Fitting a nanobody to the strands of a thioesterase

A binding site built from β-strands and loops poses several chemical problems at once. Its nonpolar side chains must be covered, its exposed backbone groups need hydrogen-bond partners once water is displaced, and nearby charges must be paired or left solvated. The site considered here, on a thioesterase family protein from Aquidulcibacter sp., had all three features.

Target sequence: MDILMRTAGPTPHEFAITALAEDIDFMGHVNNARYLNWIQAAVLDHWQVIAPAAEHAATRWIALRHDIRYLKPAYLGQKLTVAVQLLEVKGPRANYRSTVKRGAELISTIDSMWCALNASNLKPRRMSKALVKHLLSL

Starting nanobody sequence: QVQLVESGGGLVQAGGSLRLSCVVSGSISGLYILGWYRQAPGKQRELVAAISSIGNALYVDSVKGRFTISKDNAKKTVYLQMNSLKPEDTADYFCNLWDVSEDDTEVWGQGTQVTVSS

Computed backbone of the complex, before any changes:
């Protein structure tokens, strides 16, 4: 039994992607920087799906930190699943854990910190306790 | 004590370019957001662009494709490159810092004036 296993929190949000020619570097596999673009797309998709519609226009997101581990290469045409999971919210900051998988095979893991911003003035925005509870309960 | 000093404003013809600079002095955490705001006479201060500690940038729609925010960590300076300037870009431009560590600290610069003549 993994004592460190998360006991509460949302089901990871899955975002499908296919590695395209533009993602491939001169070494013949997915450029490491492209993983961050996929993670950003998946996190924003998560927000669009689970946040109330009023929150979509009110909030912008900016990344503060990414820690990424490249475990295995990915190649042109491979179908990948990006799974993002919101772990914690502290004030305007949100911590995500994300994975990139090829079927059951783990390709990469990413820990990220994001900041919610008020869309009208780009100031850090504290989300309400009710919104945080909603986002973390799924 | 964190301080922000803007420079690079001035008078420019429509269609022209300017680059604003904001020098950051003092100690800040590794978790921050630097931004440019502007305020035209009689209007509220509004956002223009922001850049995070890791270089993630955001823009308002009215400046996308014309303005670029960037930073030079070695010089502790954030820039706003303003191209294809329009008379409606005329404003005081302000540098802003949010240190988004646990104690959230906001600092403003004193501003630099940009005037775009038609």
């Amino acid at each position: 039994m993994d004592i460190l296993m998360r006991t509460a929190g949302p089901t990871p949000h899955e975002f499908a992607i296919t590695a395209l020619a533009e993602d491939i570097d001169f070494m013949g596999h997915v450029n490491n920087a492209r993983y961050l673009n996929w993670i950003q797309a998946a996190v924003l998709d998560h927000w669009q799906v689970i946040a109330p519609a009023a929150e979509h226009a009110a909030t912008r997101w900016i990344a503060l930190r990414h820690d990424i581990r490249y475990l295995k290469p990915a190649y042109l045409g491979q179908k990948l699943t990006v799974a993002v999971q919101l772990l914690e919210v502290k004030g305007p900051r949100a911590n995500y854990r994300s994975t990139v998988k090829r079927g059951a095979e783990l390709i990469s893991t990413i820990d990220s910190m994001w900041c919610a911003l008020n869309a009208s003035n780009l100031k850090p925005r504290r989300m309400s306790k009710a919104l945080v509870k909603h986002l973390l309960s799924l | 004590q964190v301080q922000l000093v803007e420079s690079g404003g001035g008078l420019v013809q429509a269609g022209g370019s300017l680059r604003l600079s904001c020098v950051v002095s003092g100690s800040i955490s590794g978790l921050y957001i630097l931004g440019w705001y502007r305020q035209a006479p009689g209007k509220q201060r509004e956002l223009v662009a922001a850049i995070s500690s890791i270089g993630n940038a955001l823009y308002v729609d009215s400046v996308k494709g014309r303005f670029t925010i960037s930073k030079d960590n070695a010089k502790k300076t954030v820039y706003l490159q303003m191209n294809s300037l329009k008379p409606e870009d005329t404003a005081d431009y302000f540098c802003n810092l949010w240190d988004v560590s646990e104690d959230d600290t906001e600092v403003w610069g004193q501003g630099t004036q940009v005037t775009v003549s038609s």

All structures and effects on binding described here were computed by a prediction model, not measured in the laboratory. Residues are numbered sequentially along each chain, without an antibody numbering scheme.

In the starting design, the nanobody's CDR2 loop lay along target residues Ile62 to Arg65, CDR1 reached target Met113 and Cys115, and acidic residues in CDR3 paired with target Lys90, Lys123 and Arg126. Each variant of the nanobody was made from the best design so far and compared with it.

The first variant changed Ile33 to Phe in CDR1, where the isoleucine rested against target Ile62 and Cys115. The mutation was predicted to weaken binding. No reliable bound arrangement emerged, so it can only be inferred that the rigid ring was too large for the space.

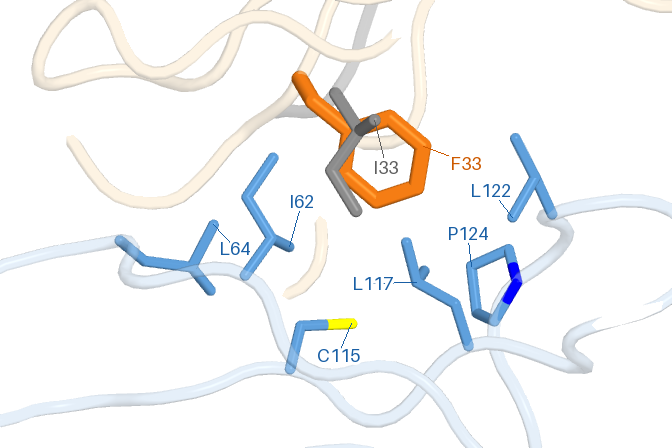
Ile33 to Phe near target Ile62 and Cys115, with the old side chain in gray, the new one in orange and target residues in blue. Throughout, dashed lines are the polar contacts of just the one model drawn; the text follows the consensus of the predictions, so the two can differ.

In CDR3, Trp98 to Met replaced a ring that lay against target Lys123 and Pro124. The ranking hardly moved, and the mutation was not kept. Methionine touched only Pro124, which suggested that the ring's contact with Lys123 was dispensable.

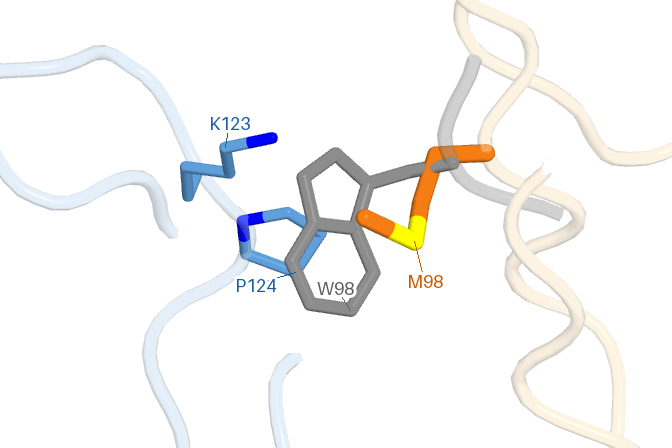
Trp98 to Met beside target Lys123 and Pro124.

Two CDR2 mutations came together, Ile51 to Leu and Ser52 to Asp. Ile51 only grazed target Ile62, whereas Ser52 sat against it and hydrogen-bonded to the backbone of target Ala63. The predicted effect was strongly negative, and the nanobody could not be placed with confidence. Burying a charge against the strand was a plausible cause, although neither mutation was tested alone.

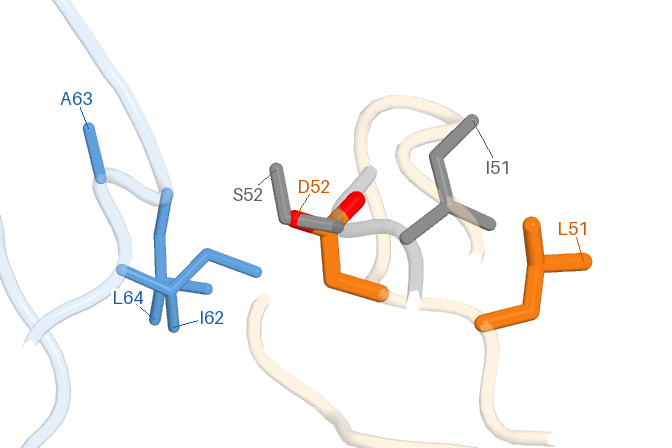
Ile51 to Leu and Ser52 to Asp, with target Ile62, Ala63 and Leu64.

Another variant combined Leu31 to Ile in CDR1 with Ile54 to Leu in CDR2. Leu31 touched target Met113, and Ile54 lay across target Ala63, Leu64 and Arg65. The pair ranked far lower and gave no dependable model of the complex. Because both mutations merely moved a branch point, shape probably mattered beyond hydrophobicity.

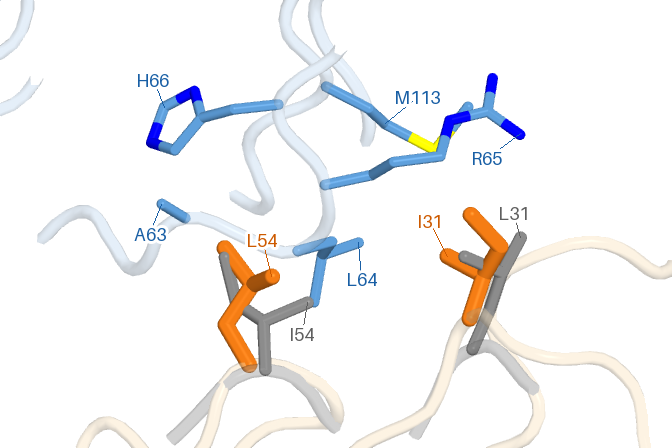
Leu31 to Ile and Ile54 to Leu, with target Met113 and Ala63 through His66.

Ile33 to Leu returned to the CDR1 position facing target Ile62 and Cys115. It was predicted to be tolerated, without a gain, and was not retained. Leucine kept Ile62 and exchanged Cys115 for target Pro124. Elsewhere, nanobody Leu47 lost contact with target Asn121, and nanobody Asn56 lost its hydrogen bond to target Ala63. Position 33 apparently accepted an aliphatic group of equal size more readily than a ring.

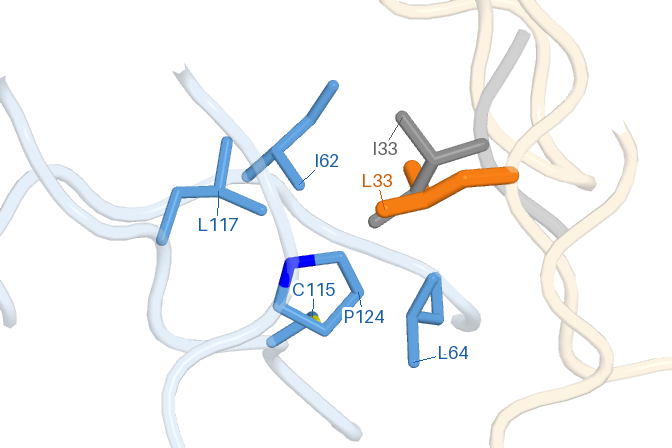
Ile33 to Leu among target Ile62, Cys115 and Pro124.

Asn56 to Pro altered a CDR2 residue that touched target Ile62 and Ala63 and hydrogen-bonded to the Ala63 backbone. This mutation was expected to hurt, and the bound geometry was uncertain. Proline has neither a polar side chain nor a backbone NH, and it restricts the chain, so it may have disrupted the loop's pairing with the strand.

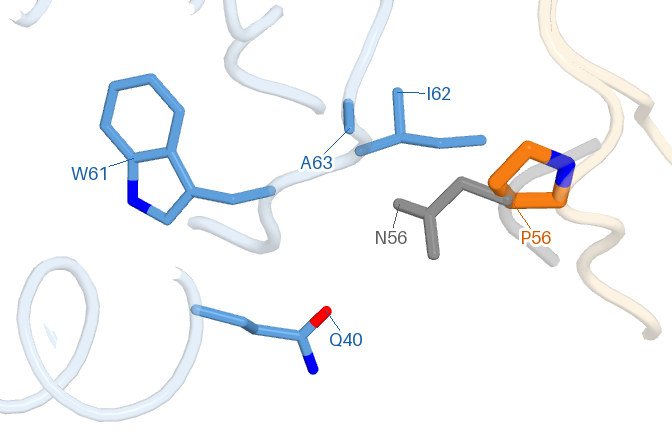
Asn56 to Pro near target Trp61, Ile62 and Ala63.

Ser52 to Tyr changed the CDR2 serine that met target Ile62 and the Ala63 backbone. It was predicted to be severely damaging. With no trustworthy complex to inspect, crowding was the likely explanation. Together with the earlier variant carrying aspartate, this suggested that position 52 suited a small, neutral side chain.

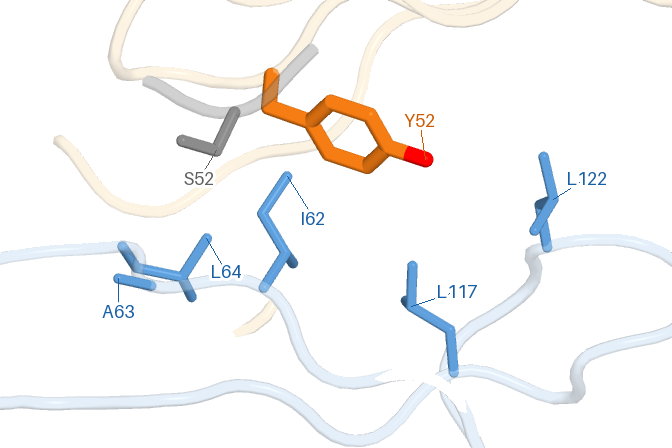
Ser52 to Tyr, with target Ile62, Ala63 and Leu64.

Ile54 to Leu was then made alone, at the CDR2 contact with target Ala63, Leu64 and Arg65. The variant ranked lower, and its placement on the target was unresolved. The β-branched shape of isoleucine probably fitted this strand better. The loss was smaller than when Leu31 to Ile accompanied it, implying that the CDR1 mutation had added a cost in that pair.

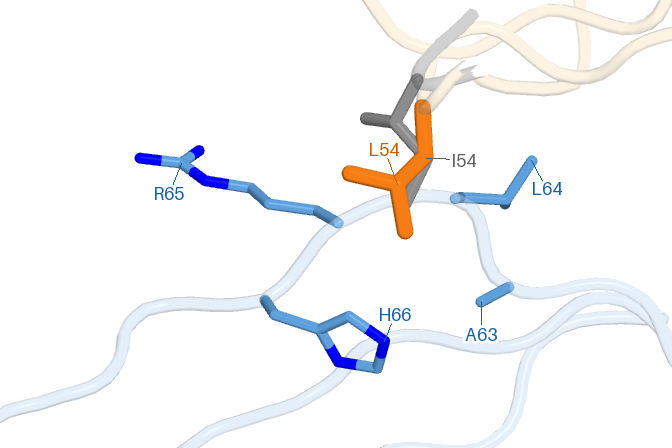
Ile54 to Leu alongside target Ala63 through His66.

Tyr32 to Gly removed a CDR1 ring that only brushed target Leu64. The predicted effect was neutral, and the starting design remained the best so far. Glycine made no consistent contact. Nanobody Ile33 reached target Leu64 and nanobody Asn56 gained a hydrogen bond to target Gln40, while nanobody Ser53 lost its bond to the Leu64 backbone. The ring seemed to contribute little.

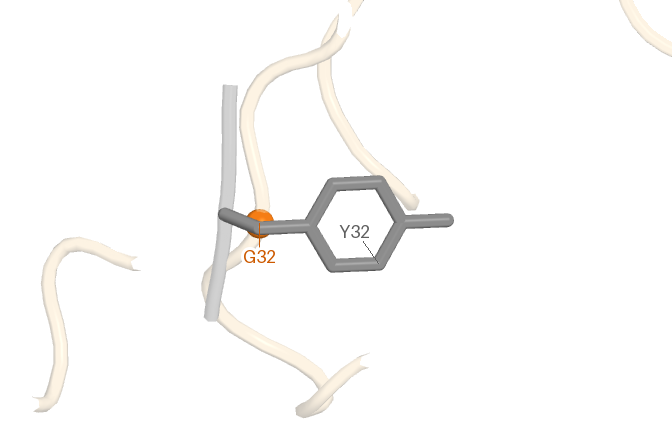
Tyr32 to Gly, with no target residue near enough to be shown.

Asn56 to Asp put a carboxylate in place of the CDR2 amide beside target Ile62 and Ala63. The mutation was predicted to strengthen binding and was carried forward. Aspartate kept both contacts and the hydrogen bond to the Ala63 backbone, so the contacts did not explain the gain. A negative charge of nearly unchanged shape may have complemented the basic residues around the site.

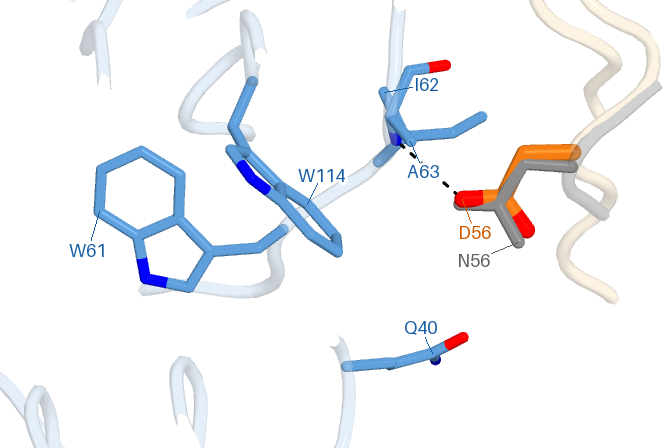
Asn56 to Asp near target Gln40, Ile62 and Ala63.

On this new background, Leu31 to Ile was paired with Trp98 to Glu, altering the CDR1 contact with target Met113 and the CDR3 contacts with target Lys123 and Pro124. The predicted effect was negative, and both were discarded. Yet Ile31 kept Met113 and, along with nanobody Ile33, gained target Leu64, while Glu98 kept Pro124 and formed a salt bridge with Lys123. These added contacts did not account for the loss. A poorer fit at position 31 or the cost of desolvating glutamate could have been responsible.

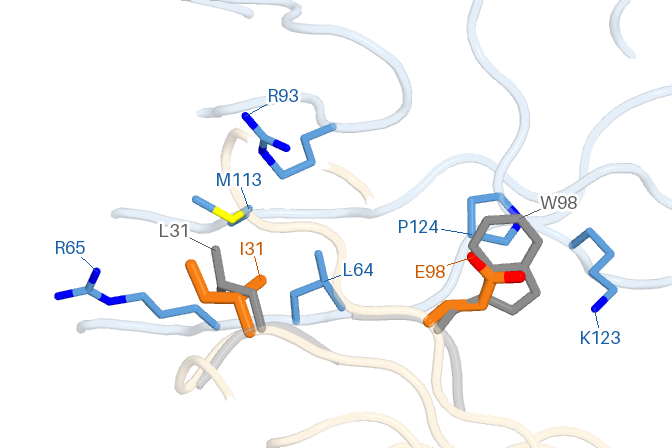
Leu31 to Ile and Trp98 to Glu, with target Leu64, Met113, Lys123 and Pro124.

Ile51 to Phe enlarged a CDR2 residue in marginal contact with target Ile62. The variant ranked level with the best design so far and was set aside. Phenylalanine was equally marginal. Nanobody Ala50 gained contact with target Leu122, but nanobody Ile33 left Ile62, and hydrogen bonds from nanobody Ser53 and Ser101 to target Leu64 and Arg93, respectively, disappeared. The ring probably shifted its neighbors at little net cost.

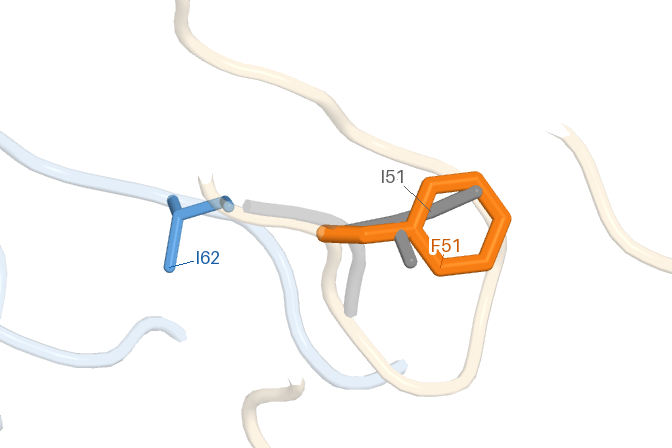
Ile51 to Phe beside target Ile62.

Tyr32 to Arg placed a positive charge at the CDR1 position that skimmed target Leu64. Predicted binding was essentially unchanged, so tyrosine stayed. Arginine likewise scarcely reached Leu64, although nanobody Ile33 gained contact with it. Tolerance of both glycine and arginine suggested that position 32 lay outside the working interface.

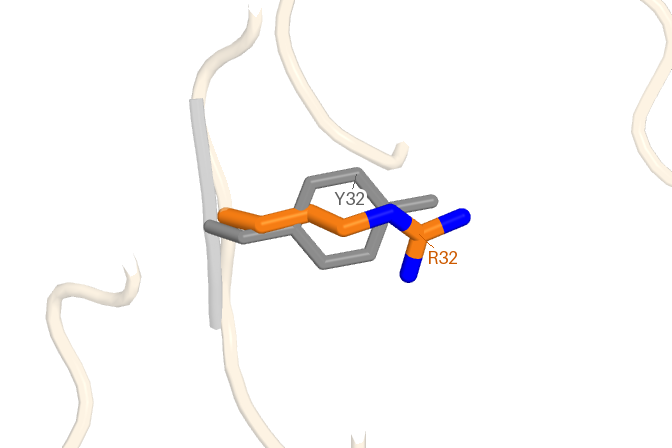
Tyr32 to Arg, with no target residue within drawing distance.

Gly30 to Asp changed a CDR1 residue that had no persistent contact with the target. It was predicted to be advantageous and joined Asp56 in the best design so far. Aspartate made no persistent contact either, leaving the gain without a direct explanation. Reduced loop flexibility and long-range attraction to the basic site were both possible.

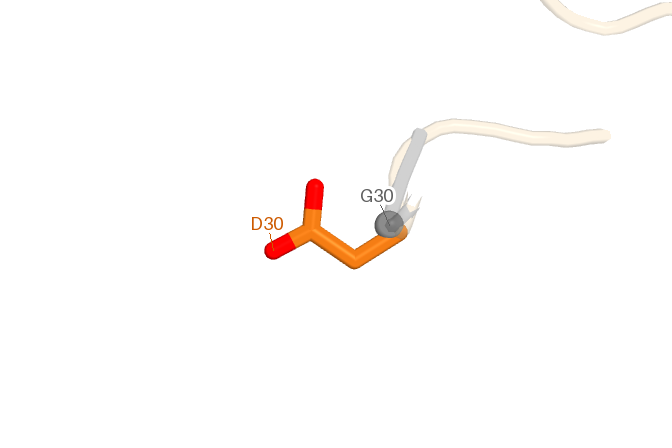
Gly30 to Asp, with no target residue close enough to appear.

Trp98 to Ile and Asp104 to Glu were introduced together in CDR3. Trp98 lay against target Lys123 and Pro124, while Asp104 touched target Pro92 and formed a salt bridge with target Arg126. The variant ranked higher, and both mutations were kept. Ile98 retained only Pro124, whereas Glu104 preserved both of the aspartate's interactions and also reached Pro124. The extra methylene of glutamate may have improved packing while maintaining the ion pair, but neither mutation could be credited separately.

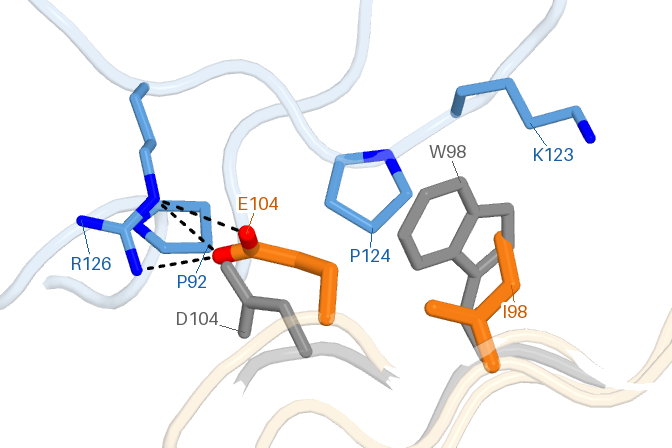
Trp98 to Ile and Asp104 to Glu, with target Pro92, Lys123, Pro124 and Arg126.

Leu31 to Ile was also combined with Asp99 to Val. Leu31 rested on target Met113, and Asp99 in CDR3 had no stable target contact. The pair was predicted to weaken binding and was rejected. Ile31 moved from Met113 to target Leu64, and Val99 still made no stable contact. Nanobody Val100 and Ser101 lost their backbone hydrogen bonds to target Arg93, and Val100 also left target Pro124. Asp99 may have supported the shape of CDR3, although the mutation at position 31 could also have contributed.

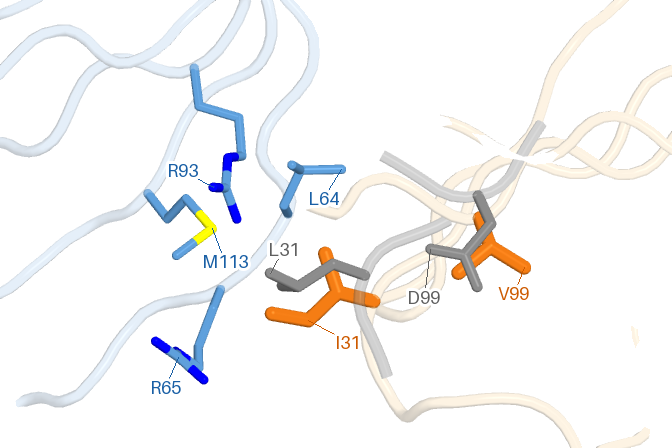
Leu31 to Ile and Asp99 to Val, with target Leu64, Arg93 and Met113.

The best design overall carried Gly30 to Asp, Asn56 to Asp, Trp98 to Ile and Asp104 to Glu. It ranked far higher than the starting nanobody, and its interface was predicted with moderate confidence.

Final nanobody sequence: QVQLVESGGGLVQAGGSLRLSCVVSGSISDLYILGWYRQAPGKQRELVAAISSIGDALYVDSVKGRFTISKDNAKKTVYLQMNSLKPEDTADYFCNLIDVSEDETEVWGQGTQVTVSS

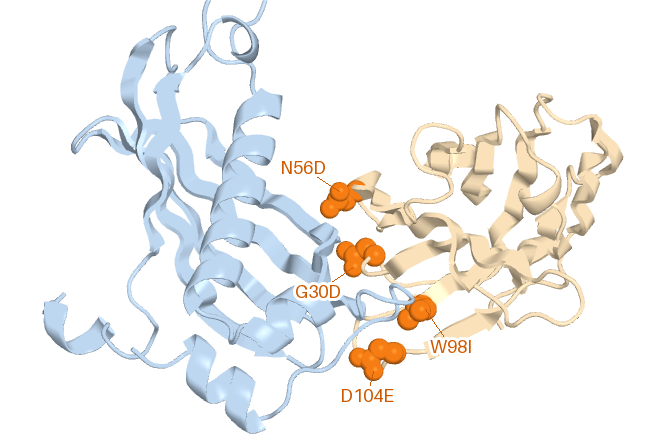
The final complex, with the target in pale blue, the nanobody in pale orange and the side chains that differ from the start as orange spheres.

Against this target, the predictions favored a close fit between CDR2 and the strand running from target Ile62 to His66. The nanobody supplied it with a small, neutral Ser52, a β-branched Ile54 and an acidic Asp56, with Ser52, Ser53 and Asp56 hydrogen-bonding to the target backbone. Aliphatic residues covered the adjoining surface: nanobody Leu31 on target Met113, Ile33 on target Ile62 and Cys115, and Leu47 and Leu58 on target Leu122. In CDR3, the favored design placed nonpolar Ile98 and Val100 on target Pro124, offered backbone groups to target Arg93, and paired Glu104 and Glu106 with target Arg126 and Lys123. Aspartate was also preferred to glycine at nanobody position 30, while position 32 was permissive.

The predictions disfavored aromatic bulk at nanobody positions 33 and 52, leucine at 54 and proline at 56. Ile31, Leu51, Asp52, Glu98 and Val99 appeared only in double mutants that ranked lower, so the case for avoiding each of them was less certain.